# Minibinder mutations against a Clostridiaceae cupin

The target is a cupin type-2 domain-containing protein from Clostridiaceae.

Target sequence: MYNTYMMYPCSYCANIPMYNSYGMYSPYDTYSCPCFVDTPRSYNDSDFSMQRSNRYIPFTDEFEYGSRFGSPQSANSNSPIELKDYGPQPFVVNINEATKRNNTFRTALWTGTHLQVTLMSINVGDDIGLEMHPNVDQFIRIEEGQGLVKMGSSKDRLNFRAKAYDDFAIMIPAGTWHNIINTGNRPLKVYSIYAPPQHPHGTVHVTKADAEAAEESHH

Starting binder: MSEYERLSQDVQELMREFDAAADTADEEALAYYAAASRAMARVDHAYEAAGGLGEEAMFRSAGPEGSRAIEENMEEFERYARLFRERLRQ

Co-folded model of the target and the binder:
């Protein structure tokens, strides 16, 4: 049995912003998350919304099939999409391509109410970071690379070991200490699903150090 | 065969050795393997930054200071690969 000990959860996630490129209103749209460290003015000014058309579009525009059917085969259908948080709007993506193109330690790709998808790239010889989420189940899939998965009931007892490669899925129950070490000779490209969401909407950690700094400032 | 090619082949062998030992390697062995992997990744980065056109192109592109850093990383790889292998024999 994995460790049932609960760590204190991240309290800033109680009001995760729900923001979309059309400015669709949600309870979180008018709230700048204070956990976006070093995001000058973008956390409460129009800079954050200018990139995404800067307007809170009425809810009905989200379900206007005419505008959505207008470009299923748009001029940009063969171009890589920009990697950013598209939640909570309906969204379809080649997750393999998005994951492989990501070069950040962590980029939120889609944040909804009940789950969050992030993309991660782990440098050679580095790891995802020893962690435990007391109330979050996590799914991780390797799209490119190989790793050593370690899990256990405490940070000092990671008895579970498994090698993982392309197309492997890793299921991490809430309350389980875990880490994944990149044991390959190229960046480890994974996507992760947290249920419920773990990080603020639109989170980007360019490096592991950035992610550690954000964790330190949150705690 | 160039030094880069020799080390690149040794990385492949090191990965096979790690794969065979991953279930039982202790934390010190894991740390040596990770350090070797990081050192070689820095060499590979320099190689690709020069277009992947060979060791001479890599050193020419890096200049004197960059070449010294590449050589230090190659030595670091060999040191930690040796430490990893020695640890596995314990």
């Amino acid at each position: 049995m994995y460790n049932t000990y609960m760590m204190y959860p991240c309290s800033y996630c109680a009001n995760i912003p729900m923001y979309n490129s059309y400015g669709m209103y949600s309870p979180y749209d008018t709230y700048s998350c204070p956990c976006f460290v070093d995001t000058p003015r973008s956390y409460n000014d129009s800079d954050f919304s200018m990139q995404r058309s800067n307007r809170y579009i009425p809810f009905t525009d989200e379900f206007e099939y005419g505008s959505r059917f207008g470009s299923p085969q748009s001029a940009n259908s063969n171009s890589p999409i920009e990697l950013k948080d598209y939640g909570p709007q309906p969204f379809v993506v080649n997750i393999n391509e998005a994951t492989k193109r990501n070069n950040t330690f962590r980029t939120a790709l889609w944040t909804g109410t009940h789950l969050q998808v992030t993309l991660m790239s782990i440098n050679v010889g580095d790891d995802i970071g020893l962690e435990m989420h007391p109330n979050v189940d996590q799914f991780i899939r390797i799209e490119e690379g190989q790793g050593l998965v370690k899990m256990g009931s405490s940070k000092d007892r990671l008895n579970f070991r498994a090698k993982a490669y392309d197309d492997f899925a890793i299921m991490i129950p809430a309350g389980t200490w875990h880490n994944i070490i990149n044991t390959g000779n190229r960046p480890l490209k994974v996507y992760s699903i947290y249920a419920p969401p773990q990080h603020p909407h639109g989170t980007v950690h360019v490096t592991k150090a950035d992610a550690e700094a954000a964790e330190e400032s949150h705690h | 065969m160039s030094e880069y090619e020799r080390l690149s082949q040794d990385v492949q062998e090191l990965m096979r050795e790690f794969d065979a030992a991953a279930d039982t390697a202790d934390e010190e062995a894991l740390a040596y393997y990770a350090a070797a992997s990081r050192a070689m990744a820095r060499v590979d980065h320099a190689y690709e930054a020069a277009g992947g056109l060979g060791e001479e192109a890599m050193f020419r592109s890096a200049g004197p200071e960059g070449s010294r850093a590449i050589e230090e990383n190659m030595e670091e790889f060999e040191r930690y690969a040796r430490l990893f292998r020695e640890r596995l024999r314990q």

All structures and mutation effects described here are computed predictions, not measurements.

## The loop after helix 1 and the middle of helix 2

The p.Ala25Ile mutant has stronger predicted binding than the starting design. Binder residue 25, in the loop between helices 1 and 2, forms a backbone hydrogen bond to target Arg161 as either alanine or isoleucine, so no new contact explains the gain. The binder settles differently, and a β-branched side chain may help by restricting the loop's conformation. The mutation is kept.

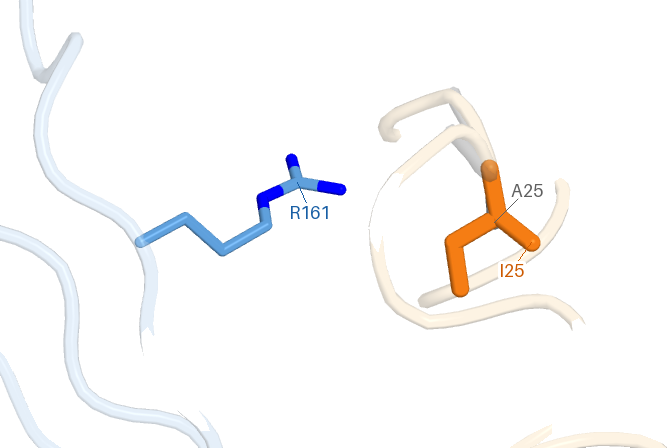
Close-up of p.Ala25Ile beside target Arg161, with the old side chain in gray, the new one in orange and target residues in blue. Dashes in these pictures mark polar contacts in a single prediction; the text goes by what most predictions agree on, which may be fewer bonds.

Adding p.Ser37Met strengthens predicted binding again. In binder helix 2, serine only grazes target Val124 and Gly184, whereas methionine rests against target Asn185. The longer, flexible side chain probably reaches loop surface that serine is too short to cover. This double mutant becomes the best design so far.

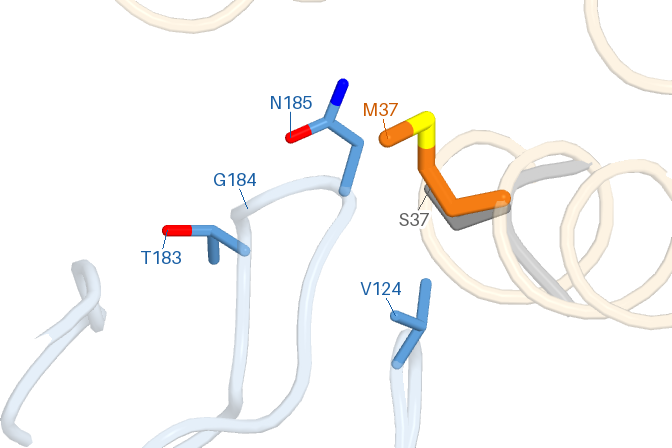
The p.Ser37Met site with target Val124, Thr183, Gly184 and Asn185.

## Helix 3 and the contact face of helix 1

With p.Ala57Val, predicted binding is essentially unchanged. Neither side chain at this helix 3 position makes lasting contact with the target, so the extra nonpolar bulk seems to have nothing to cover. Ala57 stays.

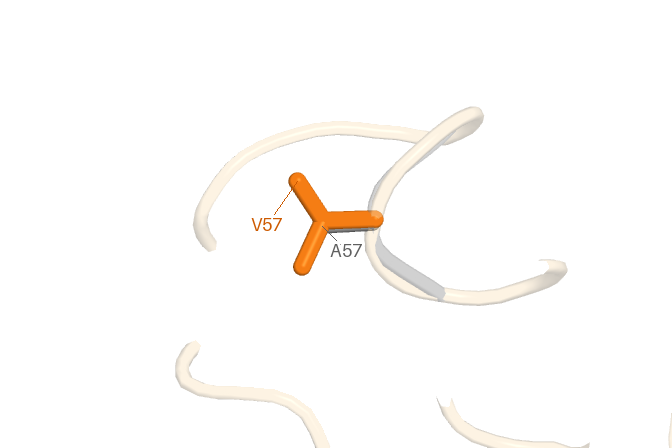
The p.Ala57Val site, with no target residue near enough to draw.

The p.Asp19Glu mutant is, by the model, about as likely to bind as the best design so far. In binder helix 1, Asp19 makes a salt bridge and a backbone hydrogen bond with target Lys163, plus a hydrogen bond to target Tyr165. Glutamate preserves all of these and also lies against both residues. The shared carboxylate appears to matter more than side-chain length, and the mutation is not adopted.

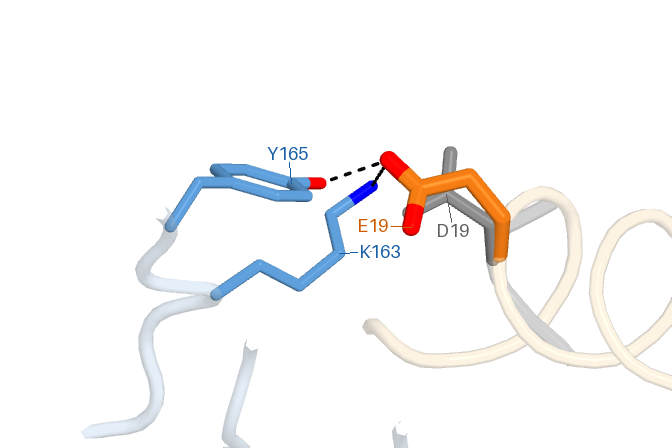
The p.Asp19Glu mutation next to target Lys163 and Tyr165.

## Helix 2 and its preceding loop

Predicted binding grows stronger with p.Ala34Arg. Alanine in binder helix 2 simply sits against target Gly125. Arginine hydrogen-bonds to that glycine's backbone, forms a salt bridge with target Asp127 and leans on target Ile181. Its positively charged tip plausibly suits this acidic loop, while its aliphatic stem suits the neighboring isoleucine. Arg34 joins Ile25 and Met37 in the best design so far.

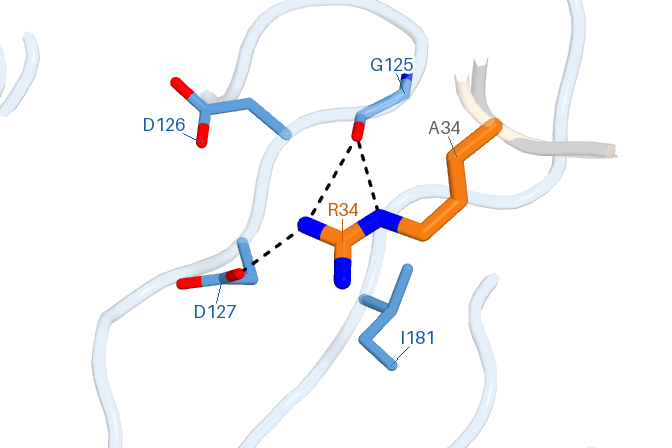
The p.Ala34Arg site with target Gly125, Asp126, Asp127 and Ile181.

The p.Ile25Val mutation makes little difference to predicted binding. The binder loop keeps its backbone hydrogen bond to target Arg161, although binder Leu30 loses contact with target Leu148. Valine is also β-branched, which fits the idea that branching matters more here than isoleucine's extra carbon. Ile25 is retained.

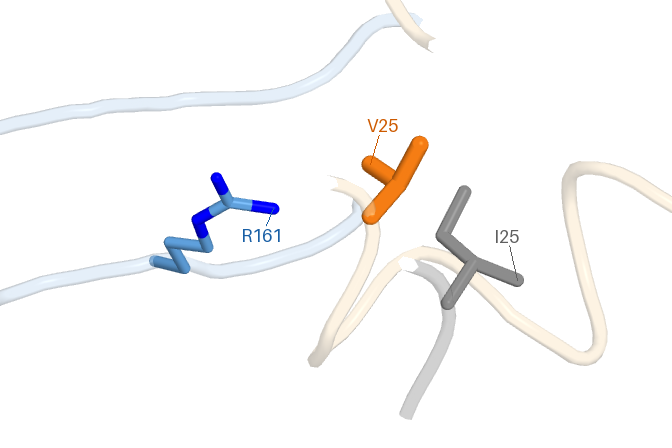
The p.Ile25Val mutation beside target Arg161.

## The far end of helix 2 and helix 3

For p.Ala46Val, the model finds binding about equally likely. This residue in binder helix 2 has no persistent target contact as alanine, and the larger valine does not create one. The mutation is set aside.

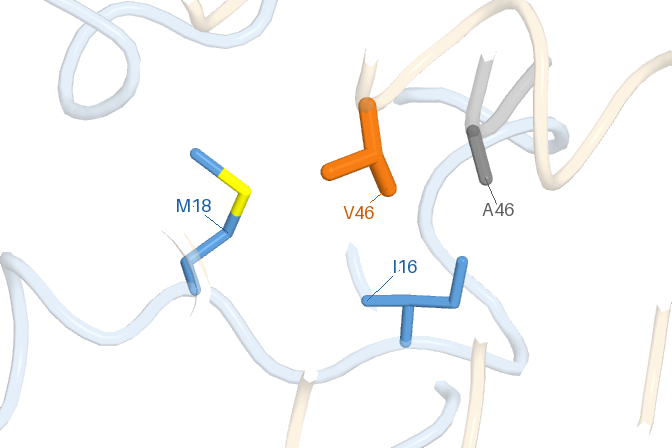
The p.Ala46Val site with target Ile16 and Met18.

Predicted binding also holds level with p.His45Met. Binder His45, in helix 2, rests against target Met18, while the replacement methionine finds no stable partner. Losing that contact at no evident cost suggests that it contributes little. His45 remains.

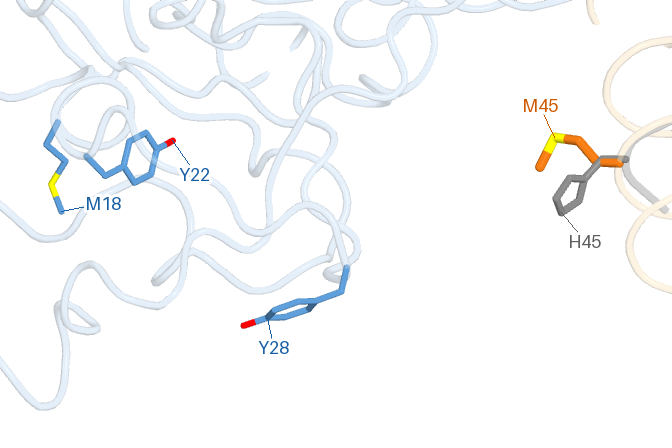
The p.His45Met mutation with target Met18, Tyr22 and Tyr28.

The p.Ser61Met mutant shows no appreciable change in predicted binding and is not taken forward. Neither residue engages the target consistently from this spot in binder helix 3. The same substitution helped at position 37, presumably because target surface there is within easy reach.

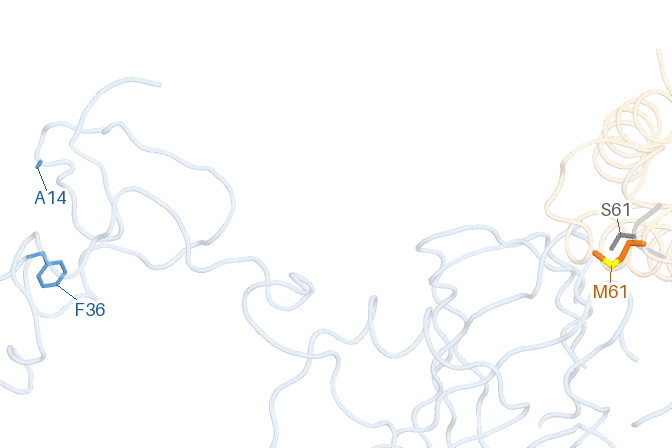
The p.Ser61Met site with target Ala14 and Phe36.

## Facing the target's Gly125–Asp127 loop

With p.Arg34Tyr, the binder is far less likely to bind, by the model. Tyrosine lies against target Gly125, Asp126 and Ile181 and hydrogen-bonds to Asp127, but arginine's salt bridge and its hydrogen bond to the Gly125 backbone are gone. The changes spread: binder Glu27 loses its salt bridge to target Arg161, binder Leu30 trades target Leu148 for Ile181, and binder Phe18 picks up Leu148.

A rigid, neutral ring probably cannot replace a flexible positive charge beside this loop, and the rearrangement may add to the cost. Arg34 is kept.

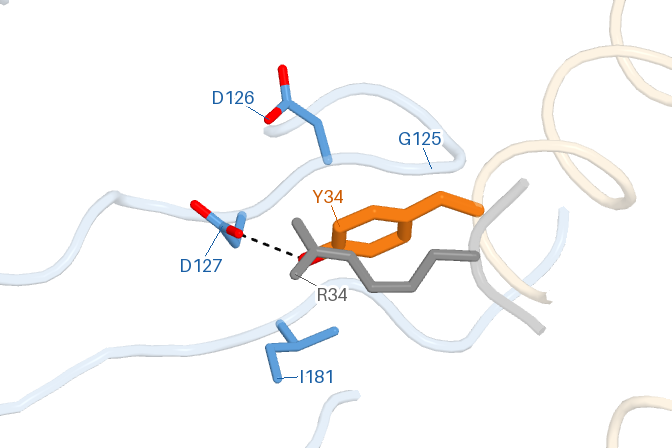
The p.Arg34Tyr mutation with target Gly125, Asp126, Asp127 and Ile181.

## The loop after helix 2 and the start of helix 1

Introducing p.Gly51Lys leaves predicted binding much as it was. Glycine in this binder loop has no regular contact with the target, and lysine gains none, so the added charge apparently goes unused. Gly51 stays.

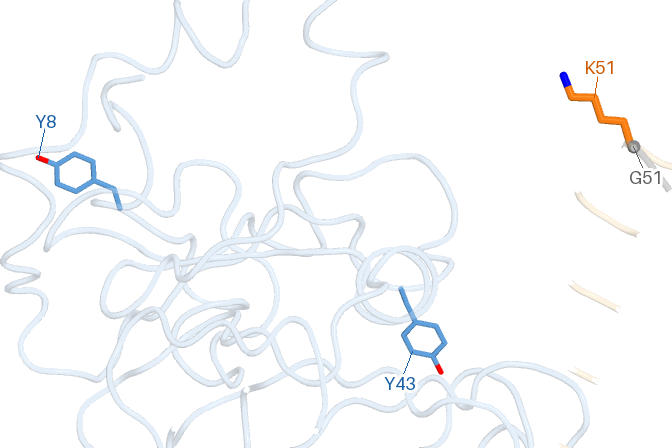
The p.Gly51Lys site with target Tyr8 and Tyr43.

Predicted binding is weaker for p.Tyr4Arg. Neither residue, near the start of binder helix 1, holds a contact with the target, so the contacts do not explain the drop. An indirect effect on the binder's own packing or charge is possible. The mutation is dropped.

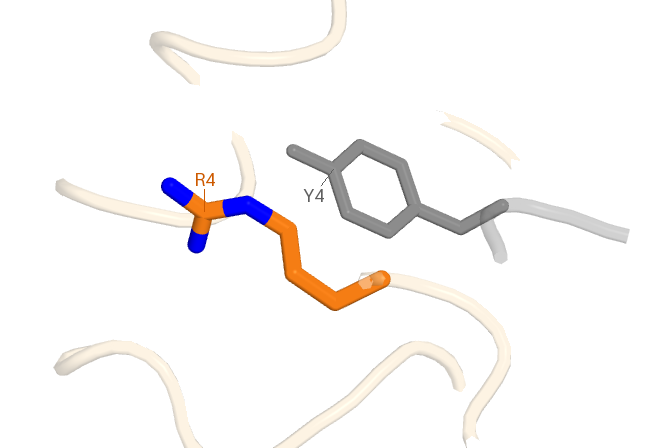
The p.Tyr4Arg site, with no target residue close enough to show.

## Helix 2, positions 42 to 44

The p.Val43Pro mutant has much weaker predicted binding and is discarded. Neither valine nor proline makes sustained target contact here. Proline, however, lacks the amide hydrogen needed for helical hydrogen bonding. It probably distorts binder helix 2, which carries much of the interface, including Arg34 and Met37.

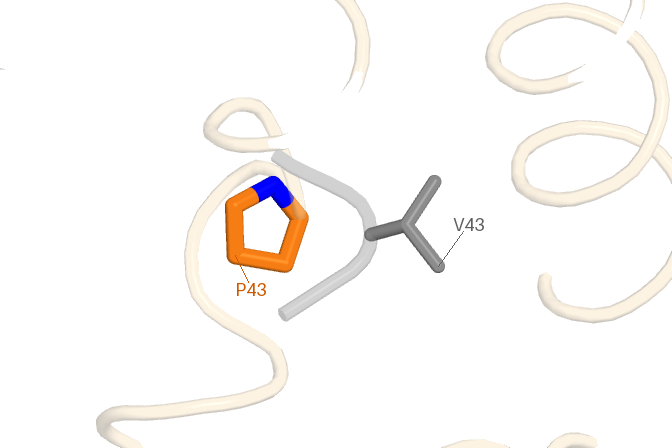
The p.Val43Pro site, with no target residue within drawing range.

By the model, p.Asp44Pro makes the binder less likely to bind, though the drop is smaller than at position 43. Residue 44 has no steady partner on the target before or after the change. Binder Met40 gains a contact with target Asn185, but proline's likely disturbance of helix 2 seems to outweigh it. Asp44 is retained.

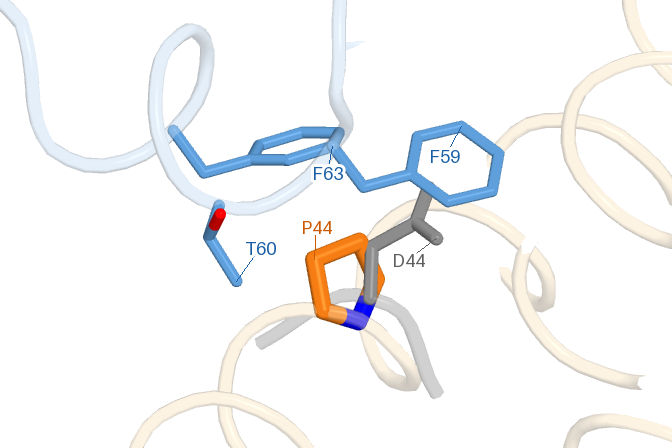
The p.Asp44Pro mutation with target Phe59, Thr60 and Phe63.

Predicted binding is about the same with p.Arg42Lys. Both side chains are positively charged, both suit a helix, and neither keeps hold of the target from this binder position. The best design so far is unchanged.

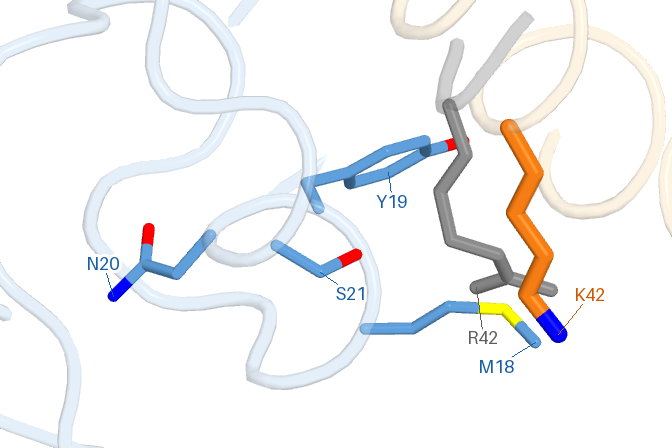
The p.Arg42Lys site with target Met18, Tyr19, Asn20 and Ser21.

## The resulting interface

The best design overall is p.Ala25Ile/p.Ser37Met/p.Ala34Arg. Its predicted binding is much stronger than that of the starting design, and the model is confident in its interface.

Final binder: MSEYERLSQDVQELMREFDAAADTIDEEALAYYRAAMRAMARVDHAYEAAGGLGEEAMFRSAGPEGSRAIEENMEEFERYARLFRERLRQ

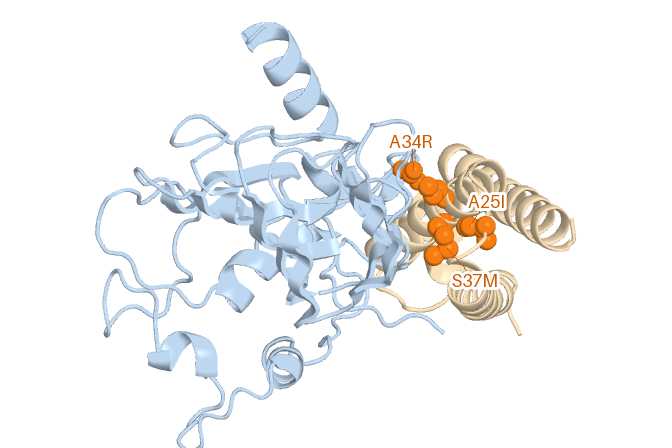
The whole final complex, with the target in pale blue, the binder in pale orange and side chains that differ from the start as orange spheres.

The predictions favor a binder that matches the charges on two parts of this target. On the strands, acidic side chains meet basic ones: binder Asp19, or equally glutamate, pairs with target Lys163, and binder Glu27 pairs with target Lys150 and Arg161. At the acidic loop, binder position 34 does best with arginine, which links target Gly125, Asp127 and Ile181. The predictions also favor methionine over serine at binder position 37, against target Asn185, and isoleucine or valine at position 25, where the backbone bonds to target Arg161.

Other contacts support these, though their side-chain preferences are untested. Binder Met15, Phe18 and Tyr33 cover the target's Thr183–Asn185 loop. Binder Ala22 meets target Arg161 and Lys163, while binder Leu30, Arg38 and Ala41 meet target Leu148, Gly125 and Val124, respectively.

The predictions argue against tyrosine at binder position 34, arginine in place of Tyr4, and proline at positions 43 and 44 of helix 2. Bulk or charge added at positions without steady target contact brings no predicted benefit in these mutants.